# Fitting a minibinder to molybdopterin-guanine dinucleotide biosynthesis protein B

A site built from strands and helices poses a double chemical problem: a partner must satisfy backbone hydrogen bonds while fitting its side chains among greasy, polar and charged neighbors. Here that site belongs to molybdopterin-guanine dinucleotide biosynthesis protein B from Kurthia, and the partner is a 77-residue minibinder with one strand and two helices. All structures and binding effects described here are computed, not measured.

Target sequence: MGQHRRIVQVVGYQNSGKTTFVEKIIRAAVEKGLKVGAIKHHGHGGKPTSISGKDSTKHAAAGAQIAAVEGEGAVQIEWNPDVFELEKIVEVYDFLKMDWIVIEGYKQATYDKVVLLKERQDAALLELSNVILAVYWPEFPEEIIREHRSIRLEDADDAINRLVEKEGGSHAKI

Starting binder: GKKSKGSVTMRVYVLTTDLSPEARKKLKEAVEDYMKQYDELLEKNGGTISTKEASDEFLAIVARFLARVLAIIEASQ

A model of the two together, with the target as the first chain:
């Protein structure tokens, strides 16, 4: 097992800020020199092409896209398999010796989770396994999360920095 | 079993500085080799990757490709 890497899921319903939160984790970790593997499931073939670099778009047809820009490096691979397993992708990242693995979604998986809570009904996400932090919007009722480790959305940057600062000790707790 | 209609994105992020023209050439070669291996895998499997054996072979191709890319970037730092 890769014993020195950190795996975190970011879970939330539509428009809860999942993608933004994941991007902030990635940026914070990469700025500290860490290697990050990210995994996202797209329900209907959404293909992110936000990475600049015209040569990378020419190679997307083969199911791989390299979007290396000066100062930032990312390799993106997207494919539409009828069969895929999250755990096998995690095994690839372990082979590559990633320092962090960030998973956007996959609510039923059992890795440590940050849950994003926007509306009262999102409280169901607090019952998922291994919730280590709840991040809530101003609209979310604070009385529901009183018994949980939580932060307000406006304080998320500080929480992300603390999470990433403890990467060297995989024993760190939030 | 029931299959997902979605797709999965894998992304690897690593801090890099200016990449030399030599490193950029090596990256293009790595991408071309990956695309060839992927195309060959698809042809071998009738245009899709739907069996366990084909999926395992695909992930091995991806793992080798990403390892090669990371090595090129690290050598250029």
């Amino acid at each position: 097992m890769g014993q020195h890497r950190r795996i975190v899921q970011v879970v939330g319903y539509q428009n809860s800020g999942k993608t933004t939160f994941v991007e902030k984790i990635i940026r914070a970790a990469v700025e500290k020199g860490l290697k990050v593997g990210a995994i996202k499931h797209h329900g209907h073939g959404g293909k992110p092409t936000s990475i600049s670099g015209k040569d990378s778009t020419k190679h997307a047809a083969a199911g791989a896209q390299i979007a290396a820009v000066e100062g930032e490096g990312a390799v993106q691979i997207e494919w539409n398999p009828d069969v895929f397993e999250l755990e096998k992708i995690v095994e690839v990242y372990d082979f590559l010796k990633m320092d962090w693995i960030v998973i956007e979604g996959y609510k039923q998986a059992t890795y440590d989770k940050v849950v994003l809570l926007k509306e009262r009904q999102d409280a169901a996400l607090l019952e998922l396994s291994n919730v280590i932090l709840a991040v809530y919007w101003p609209e979310f009722p604070e009385e529901i999360i009183r018994e949980h480790r939580s932060i307000r959305l406006e304080d998320a940057d500080d929480a992300i920095n603390r999470l990433v600062e403890k990467e060297g000790g995989s024993h760190a707790k939030i | 079993g029931k299959k997902s209609k979605g797709s999965v994105t894998m992304r690897v992020y690593v801090l890099t500085t200016d990449l030399s023209p030599e490193a950029r050439k090596k990256l293009k070669e790595a991408v071309e080799d990956y695309m060839k291996q992927y195309d060959e895998l698809l042809e071998k499997n009738g245009g899709t990757i739907s069996t366990k054996e084909a999926s395992d072979e695909f992930l091995a191709i991806v793992a080798r490709f990403l390892a090669r890319v990371l090595a090129i970037i690290e050598a250029s730092q």

Each mutant is made from, and compared with, the best design so far, called the baseline.

## The binder's strand and leading loop

What does T9W do in the binder's strand? By the model, it makes binding less likely, so the baseline stays. Like Thr9, Trp9 pairs its backbone with the target's Lys40, hydrogen-bonds to His42 and touches Gln76. It adds packing against target His42, Pro48 and Glu78, but binder Ser7 and Ala63 lose contacts, suggesting that the bulky ring disturbs the fit elsewhere.

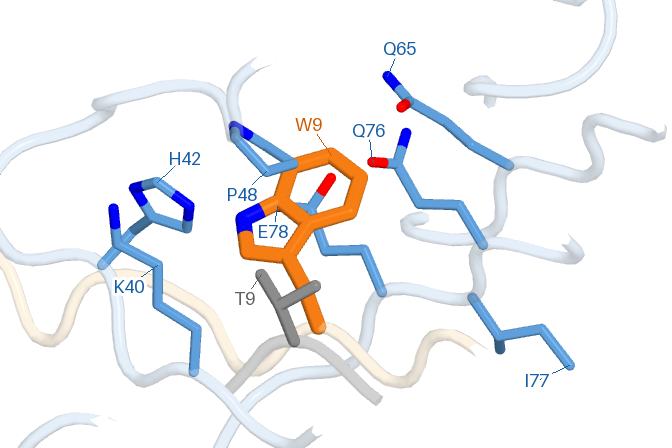
T9W beside target Lys40, His42, Pro48 and Gln76, with the old side chain gray, the new one orange and target residues blue. The close-ups each come from a single predicted structure, whose polar contacts are dashed; the text follows the consensus of the predictions, so the two can differ.

How does K2L in the leading loop fare together with Y13S in the strand? This mutant is more likely to bind, by the model, and becomes the baseline. Lys2 has no steady partner, whereas Leu2 lies against the target's Tyr106, Gln108 and Ala109 and makes a backbone hydrogen bond to Glu87. Ser13 gives up the tyrosine's packing with target Ile26 and Ala74 but stays paired with Val36, and binder Arg11 gains a salt bridge to target Glu23. Either mutation, or both, could be responsible.

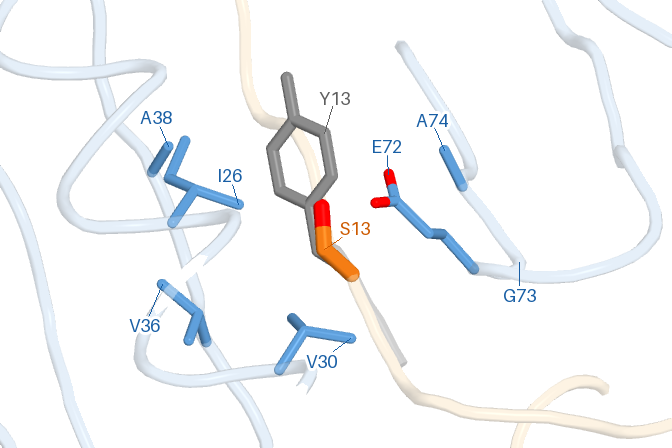
Y13S among target Ile26, Val36 and Ala74.

What follows from V12T, which puts a hydroxyl in place of a methyl on the strand? The model finds binding far less likely, and Val12 stays. Valine rests against the target's Tyr93 and Met98, while threonine keeps only Met98. The two side chains have similar shapes, so the probable cost is polarity in a greasy spot.

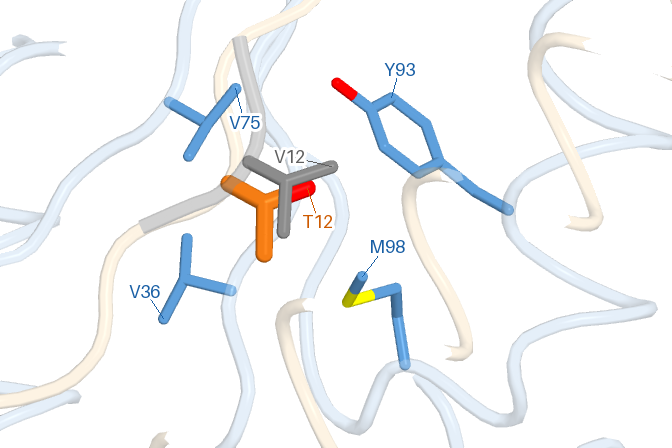
V12T near target Val75, Tyr93 and Met98.

And M10I, in the middle of the strand? Binding becomes more likely, by the model, and M10I joins K2L and Y13S in the baseline. Met10 touches the target's Ile89 and Tyr93. Ile10 touches Trp79 and Ile89 and restores a backbone pairing with target Ile77 seen in the starting design, while binder Val8 also gains contact with Trp79. Isoleucine branches close to the backbone, which suits strands and may steady this one.

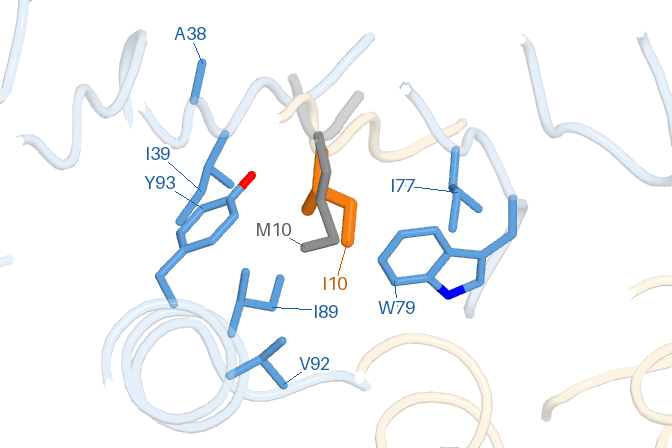
M10I with target Ile77, Trp79, Ile89 and Tyr93.

What happens when the strand takes both S7G and V8D? The mutant is far less likely to bind, according to the model, and is dropped. Ser7 hydrogen-bonds to the target's His42 and Glu78, but Gly7 only grazes His42. Asp8 loses valine's backbone pairing with target Trp79 and its packing against Trp79 and Phe84. The binder shifts, and its Ile10 pairs with Trp79 instead.

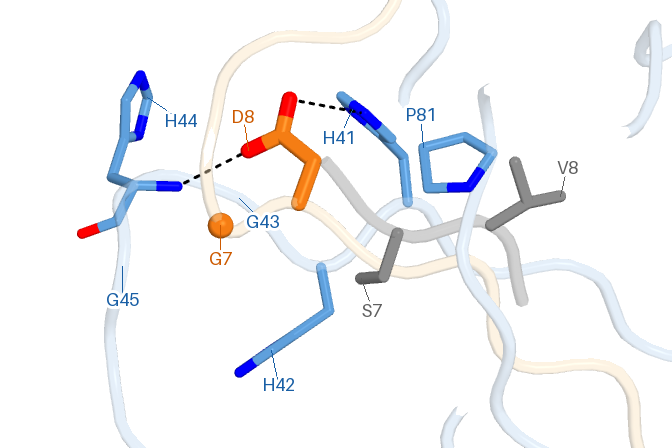
S7G and V8D near target His41, His42 and Pro81, with the old binder overlaid on the new pose.

How does V8D behave alone? It too leaves binding far less likely in the model, so Val8 remains. Asp8 hydrogen-bonds to the backbone of target His44 and still touches Pro81, but leaves Trp79 and Phe84, and the binder sits differently. This mutation suffices for a large loss without S7G, probably because a charge is a poor match for that aromatic patch.

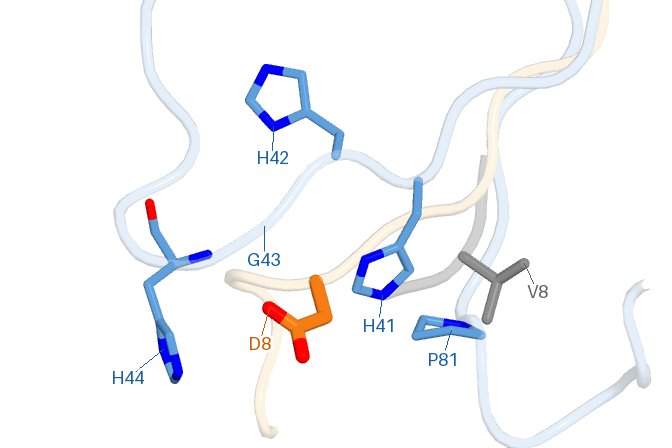
V8D near target His44 and Pro81, with the old binder overlaid on the new pose.

## The second helix and the neighboring strand

What is the effect of L66A in the binder's second helix? The model judges this mutant less likely to bind, and Leu66 is kept. Leucine spans the target's Val75, Ile77 and Leu96, whereas alanine touches Trp79 and Leu96 in a shifted pose. Binder Val8 also loses its backbone pairing. A lone methyl seems too small to fill this hydrophobic space.

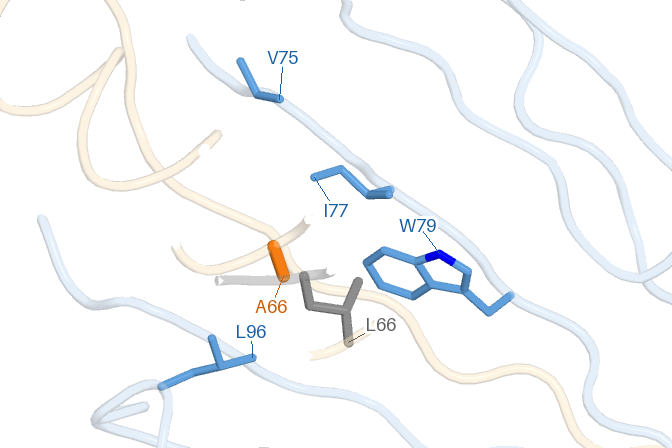
L66A among target Val75, Ile77, Trp79 and Leu96.

Where does V14E, at the strand's end, leave the design? It is far less likely to bind, by the model, and the baseline holds. Val14 leans on the target's Lys35 and pairs with Gly73. The mutant cannot be placed reliably, so no new contacts explain the result, though stripping water from a carboxylate is a plausible cost.

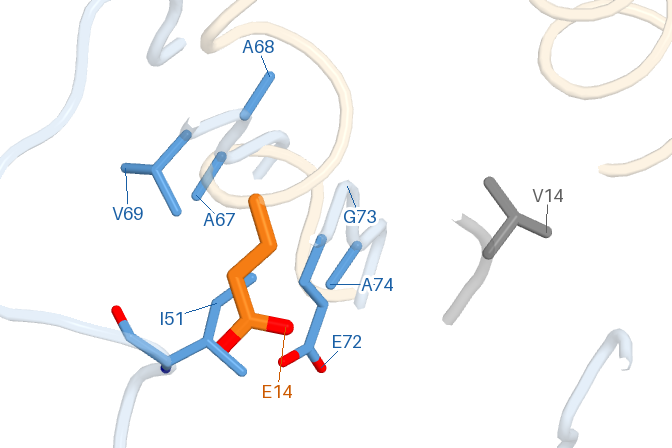
V14E laid onto the earlier design's pose, near target Val69, Glu72 and Gly73.

What comes of R11W in the strand? The modelled likelihood of binding is about unchanged, and Arg11 stays. Arginine forms salt bridges with the target's Glu23 and Glu72 and touches Ile51 and Gln76. Tryptophan keeps the backbone bonds to target Ala38 and Tyr93 and spreads over Ile26, Ala38, Ile39, Lys40 and Gln76. Broad packing appears to make up for the lost charge pairs.

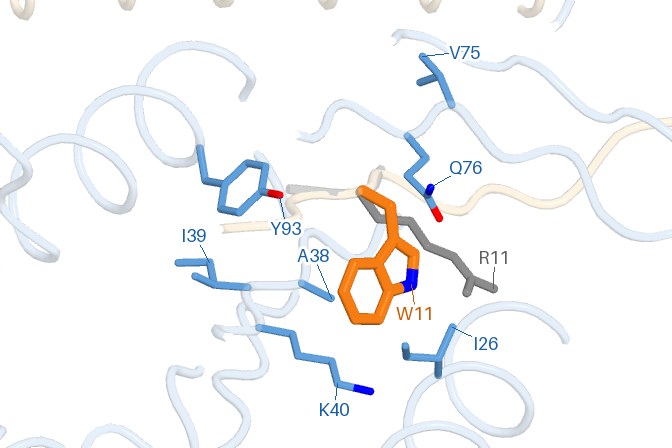
R11W against target Ile26, Ala38, Lys40 and Gln76.

How about R11Y combined with Y38R in the first helix? This pair makes binding less likely, by the model, and is set aside. Tyr11 trades the salt bridges for contact with the target's Ile26, Ala38 and Ala74. Arg38 touches target Ala62, as Tyr38 does, and adds a hydrogen bond to its backbone. Tyrosine may compensate less fully than tryptophan, but the two mutations' effects cannot be separated.

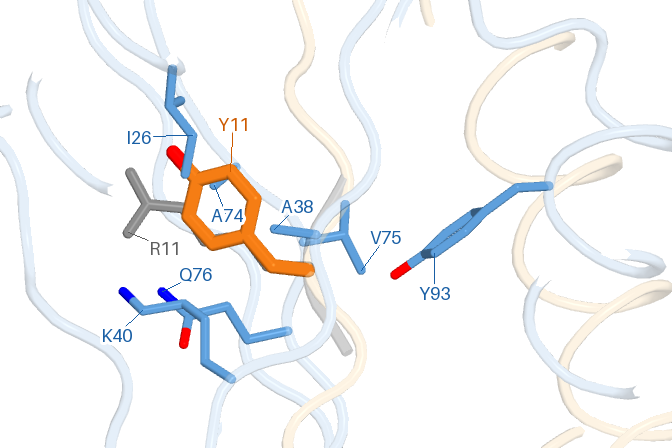
R11Y beside target Ile26, Ala38, Ala74 and Gln76.

What does R11N do at the same strand position? By the model, the mutant is less likely to bind, so the baseline is unchanged. Asn11 preserves the backbone bonds but loses the salt bridges and the packing with target Ile51 and Gln76. A short, neutral side chain apparently offers neither arginine's charge nor tryptophan's surface.

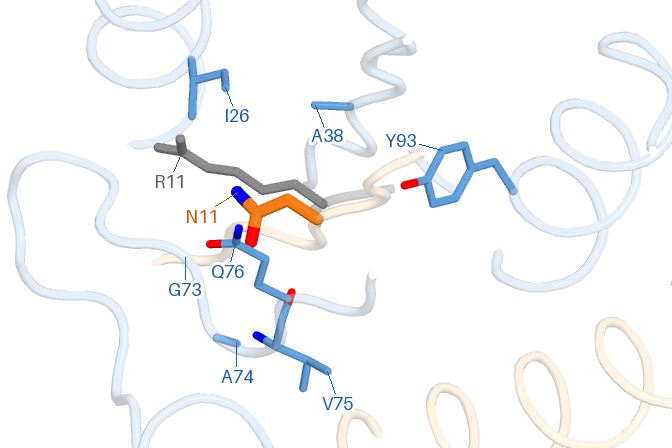
R11N near target Ala38, Gln76 and Tyr93.

What results from V8E in the strand plus A67I in the second helix? Binding is far less likely in the model, and neither is kept. In the baseline, Val8 nestles against the target's Trp79, Pro81 and Phe84, while Ala67 only brushes Phe95 and Leu96. No dependable placement emerges for the mutant. The V8D result casts suspicion on the acid, though Ile67 may contribute.

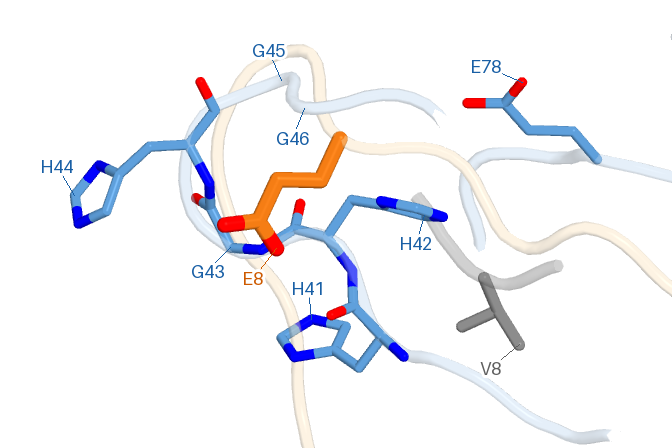
V8E laid onto the earlier design's pose, near target His41, His42 and Glu78.

## The loops and the surface around target Trp79

How does the leading loop respond to S4N? The mutant is about as likely to bind as the baseline, by the model, and Ser4 stays. Serine touches the target's His41 and Phe84. Asparagine keeps Phe84 and hydrogen-bonds to His41 and the Pro81 backbone. Binder Leu2 meanwhile loses contact with target Leu86 and Tyr106, so gains and losses may cancel.

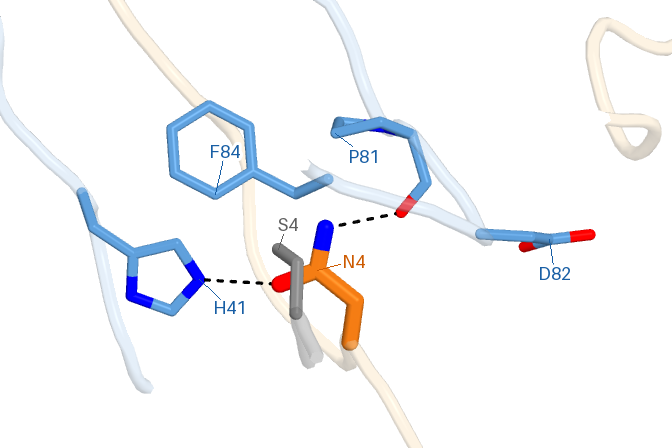
S4N with target His41, Pro81 and Phe84.

What about I10F in the strand with L15M in the following loop? The model makes this mutant far less likely to bind, and it is discarded. Phe10 pairs with the target's Trp79 instead of Ile77, and binder Val8 loses its packing with Trp79 and Pro81. Met15 keeps target Val30 but exchanges Gly33 and Gly71 for Glu31. The large ring may push the strand out of alignment, although neither mutation is tested alone.

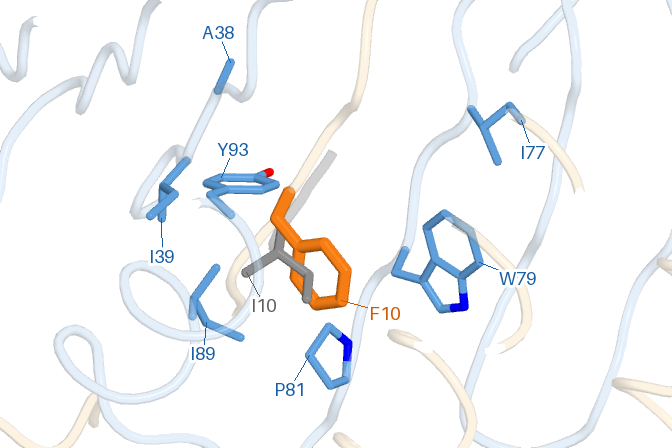
I10F among target Ile77, Trp79, Pro81 and Ile89.

What happens when K5T in the leading loop accompanies R11N? Together they leave binding far less likely, by the model, and the baseline stands. Asn11 again lacks the salt bridges, and binder Thr16 loses its packing with target Glu72 and Gly73. The drop exceeds that of R11N alone, which implicates K5T in this setting. Its own contacts do not explain why, since Thr5 keeps lysine's backbone bond to target His41.

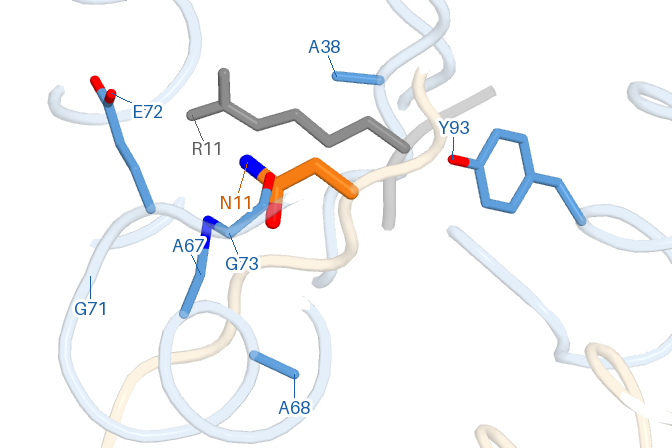
R11N near target Ala38, Glu72 and Tyr93.

How does the strand take V8P? The mutant is far less likely to bind, in the model's estimate, and Val8 is retained. Pro8 touches the target's Gly43 and Pro81 but loses Trp79 and Phe84, and the binder shifts until its Ile10 pairs with Trp79. Proline has no backbone NH to donate, so it probably breaks the same pairing that Asp8 loses, by a different route.

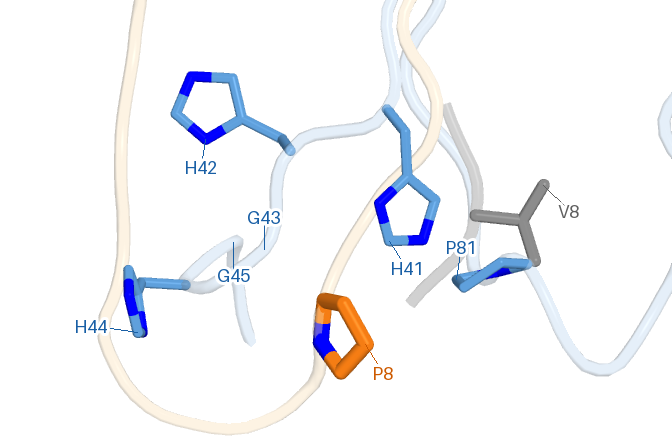
V8P near target His42, Gly43 and Pro81, with the old binder overlaid on the new pose.

What do F58Y and L59F do together in the second helix? By the model, binding is far less likely, and neither is adopted. Phe58 and Leu59 both rest on the target's Trp79. Tyr58 instead hydrogen-bonds to Trp79 and the Asp82 backbone, while Phe59 keeps target Lys88 and meets Val83, Phe84 and Val92. Binder Ile10 again slips over to pair with Trp79. Added bulk or polarity may displace the binder, but neither mutation can be singled out.

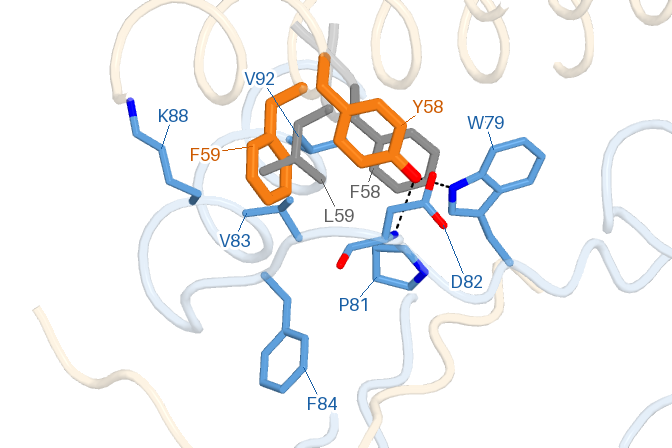
F58Y and L59F around target Trp79, Asp82, Phe84 and Lys88.

## The whole interface

The best design carries K2L, M10I and Y13S. By the model, it is more likely to bind than the starting design, and its interface is confidently predicted.

Its sequence: GLKSKGSVTIRVSVLTTDLSPEARKKLKEAVEDYMKQYDELLEKNGGTISTKEASDEFLAIVARFLARVLAIIEASQ

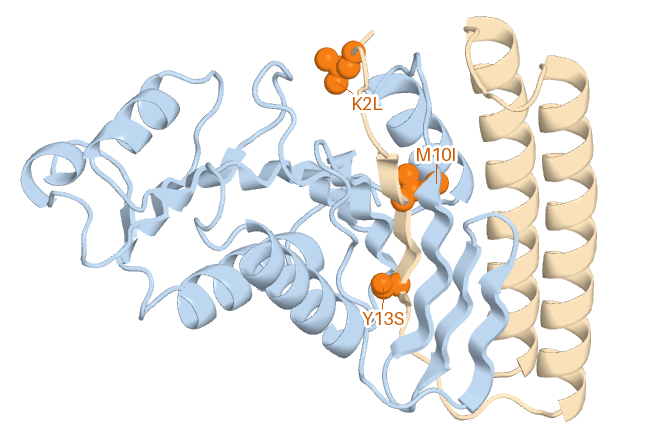
The final complex, with the target pale blue, the binder pale orange and side chains that differ from the start as orange spheres.

The predictions favor a binder strand that pairs on both sides: residues 7, 9, 11 and 13 with the target's His42, Lys40, Ala38 and Val36, and residues 8, 10, 12 and 14 with its Trp79, Ile77, Val75 and Gly73. The even positions do best with compact, branched hydrophobic side chains, namely Val8, Ile10, Val12 and Val14. Binder position 11 suits arginine, which reaches the target's glutamates, or about equally a broadly packing tryptophan. Leu2 and Ser13 are favored as a pair. On the second helix, the predictions favor keeping Phe58 and Leu59 against target Trp79, and Leu66 against target Val75, Ile77 and Leu96.

They disfavor acids at binder positions 8 and 14, proline at 8, threonine at 12, tryptophan at 9, asparagine at 11 and alanine at 66. Larger side chains at 10, 58 and 59 also look risky, though that evidence comes only from paired mutations. A recurring warning sign is binder position 10 pairing with target Trp79 instead of Ile77, even when the shifted pose offers new contacts.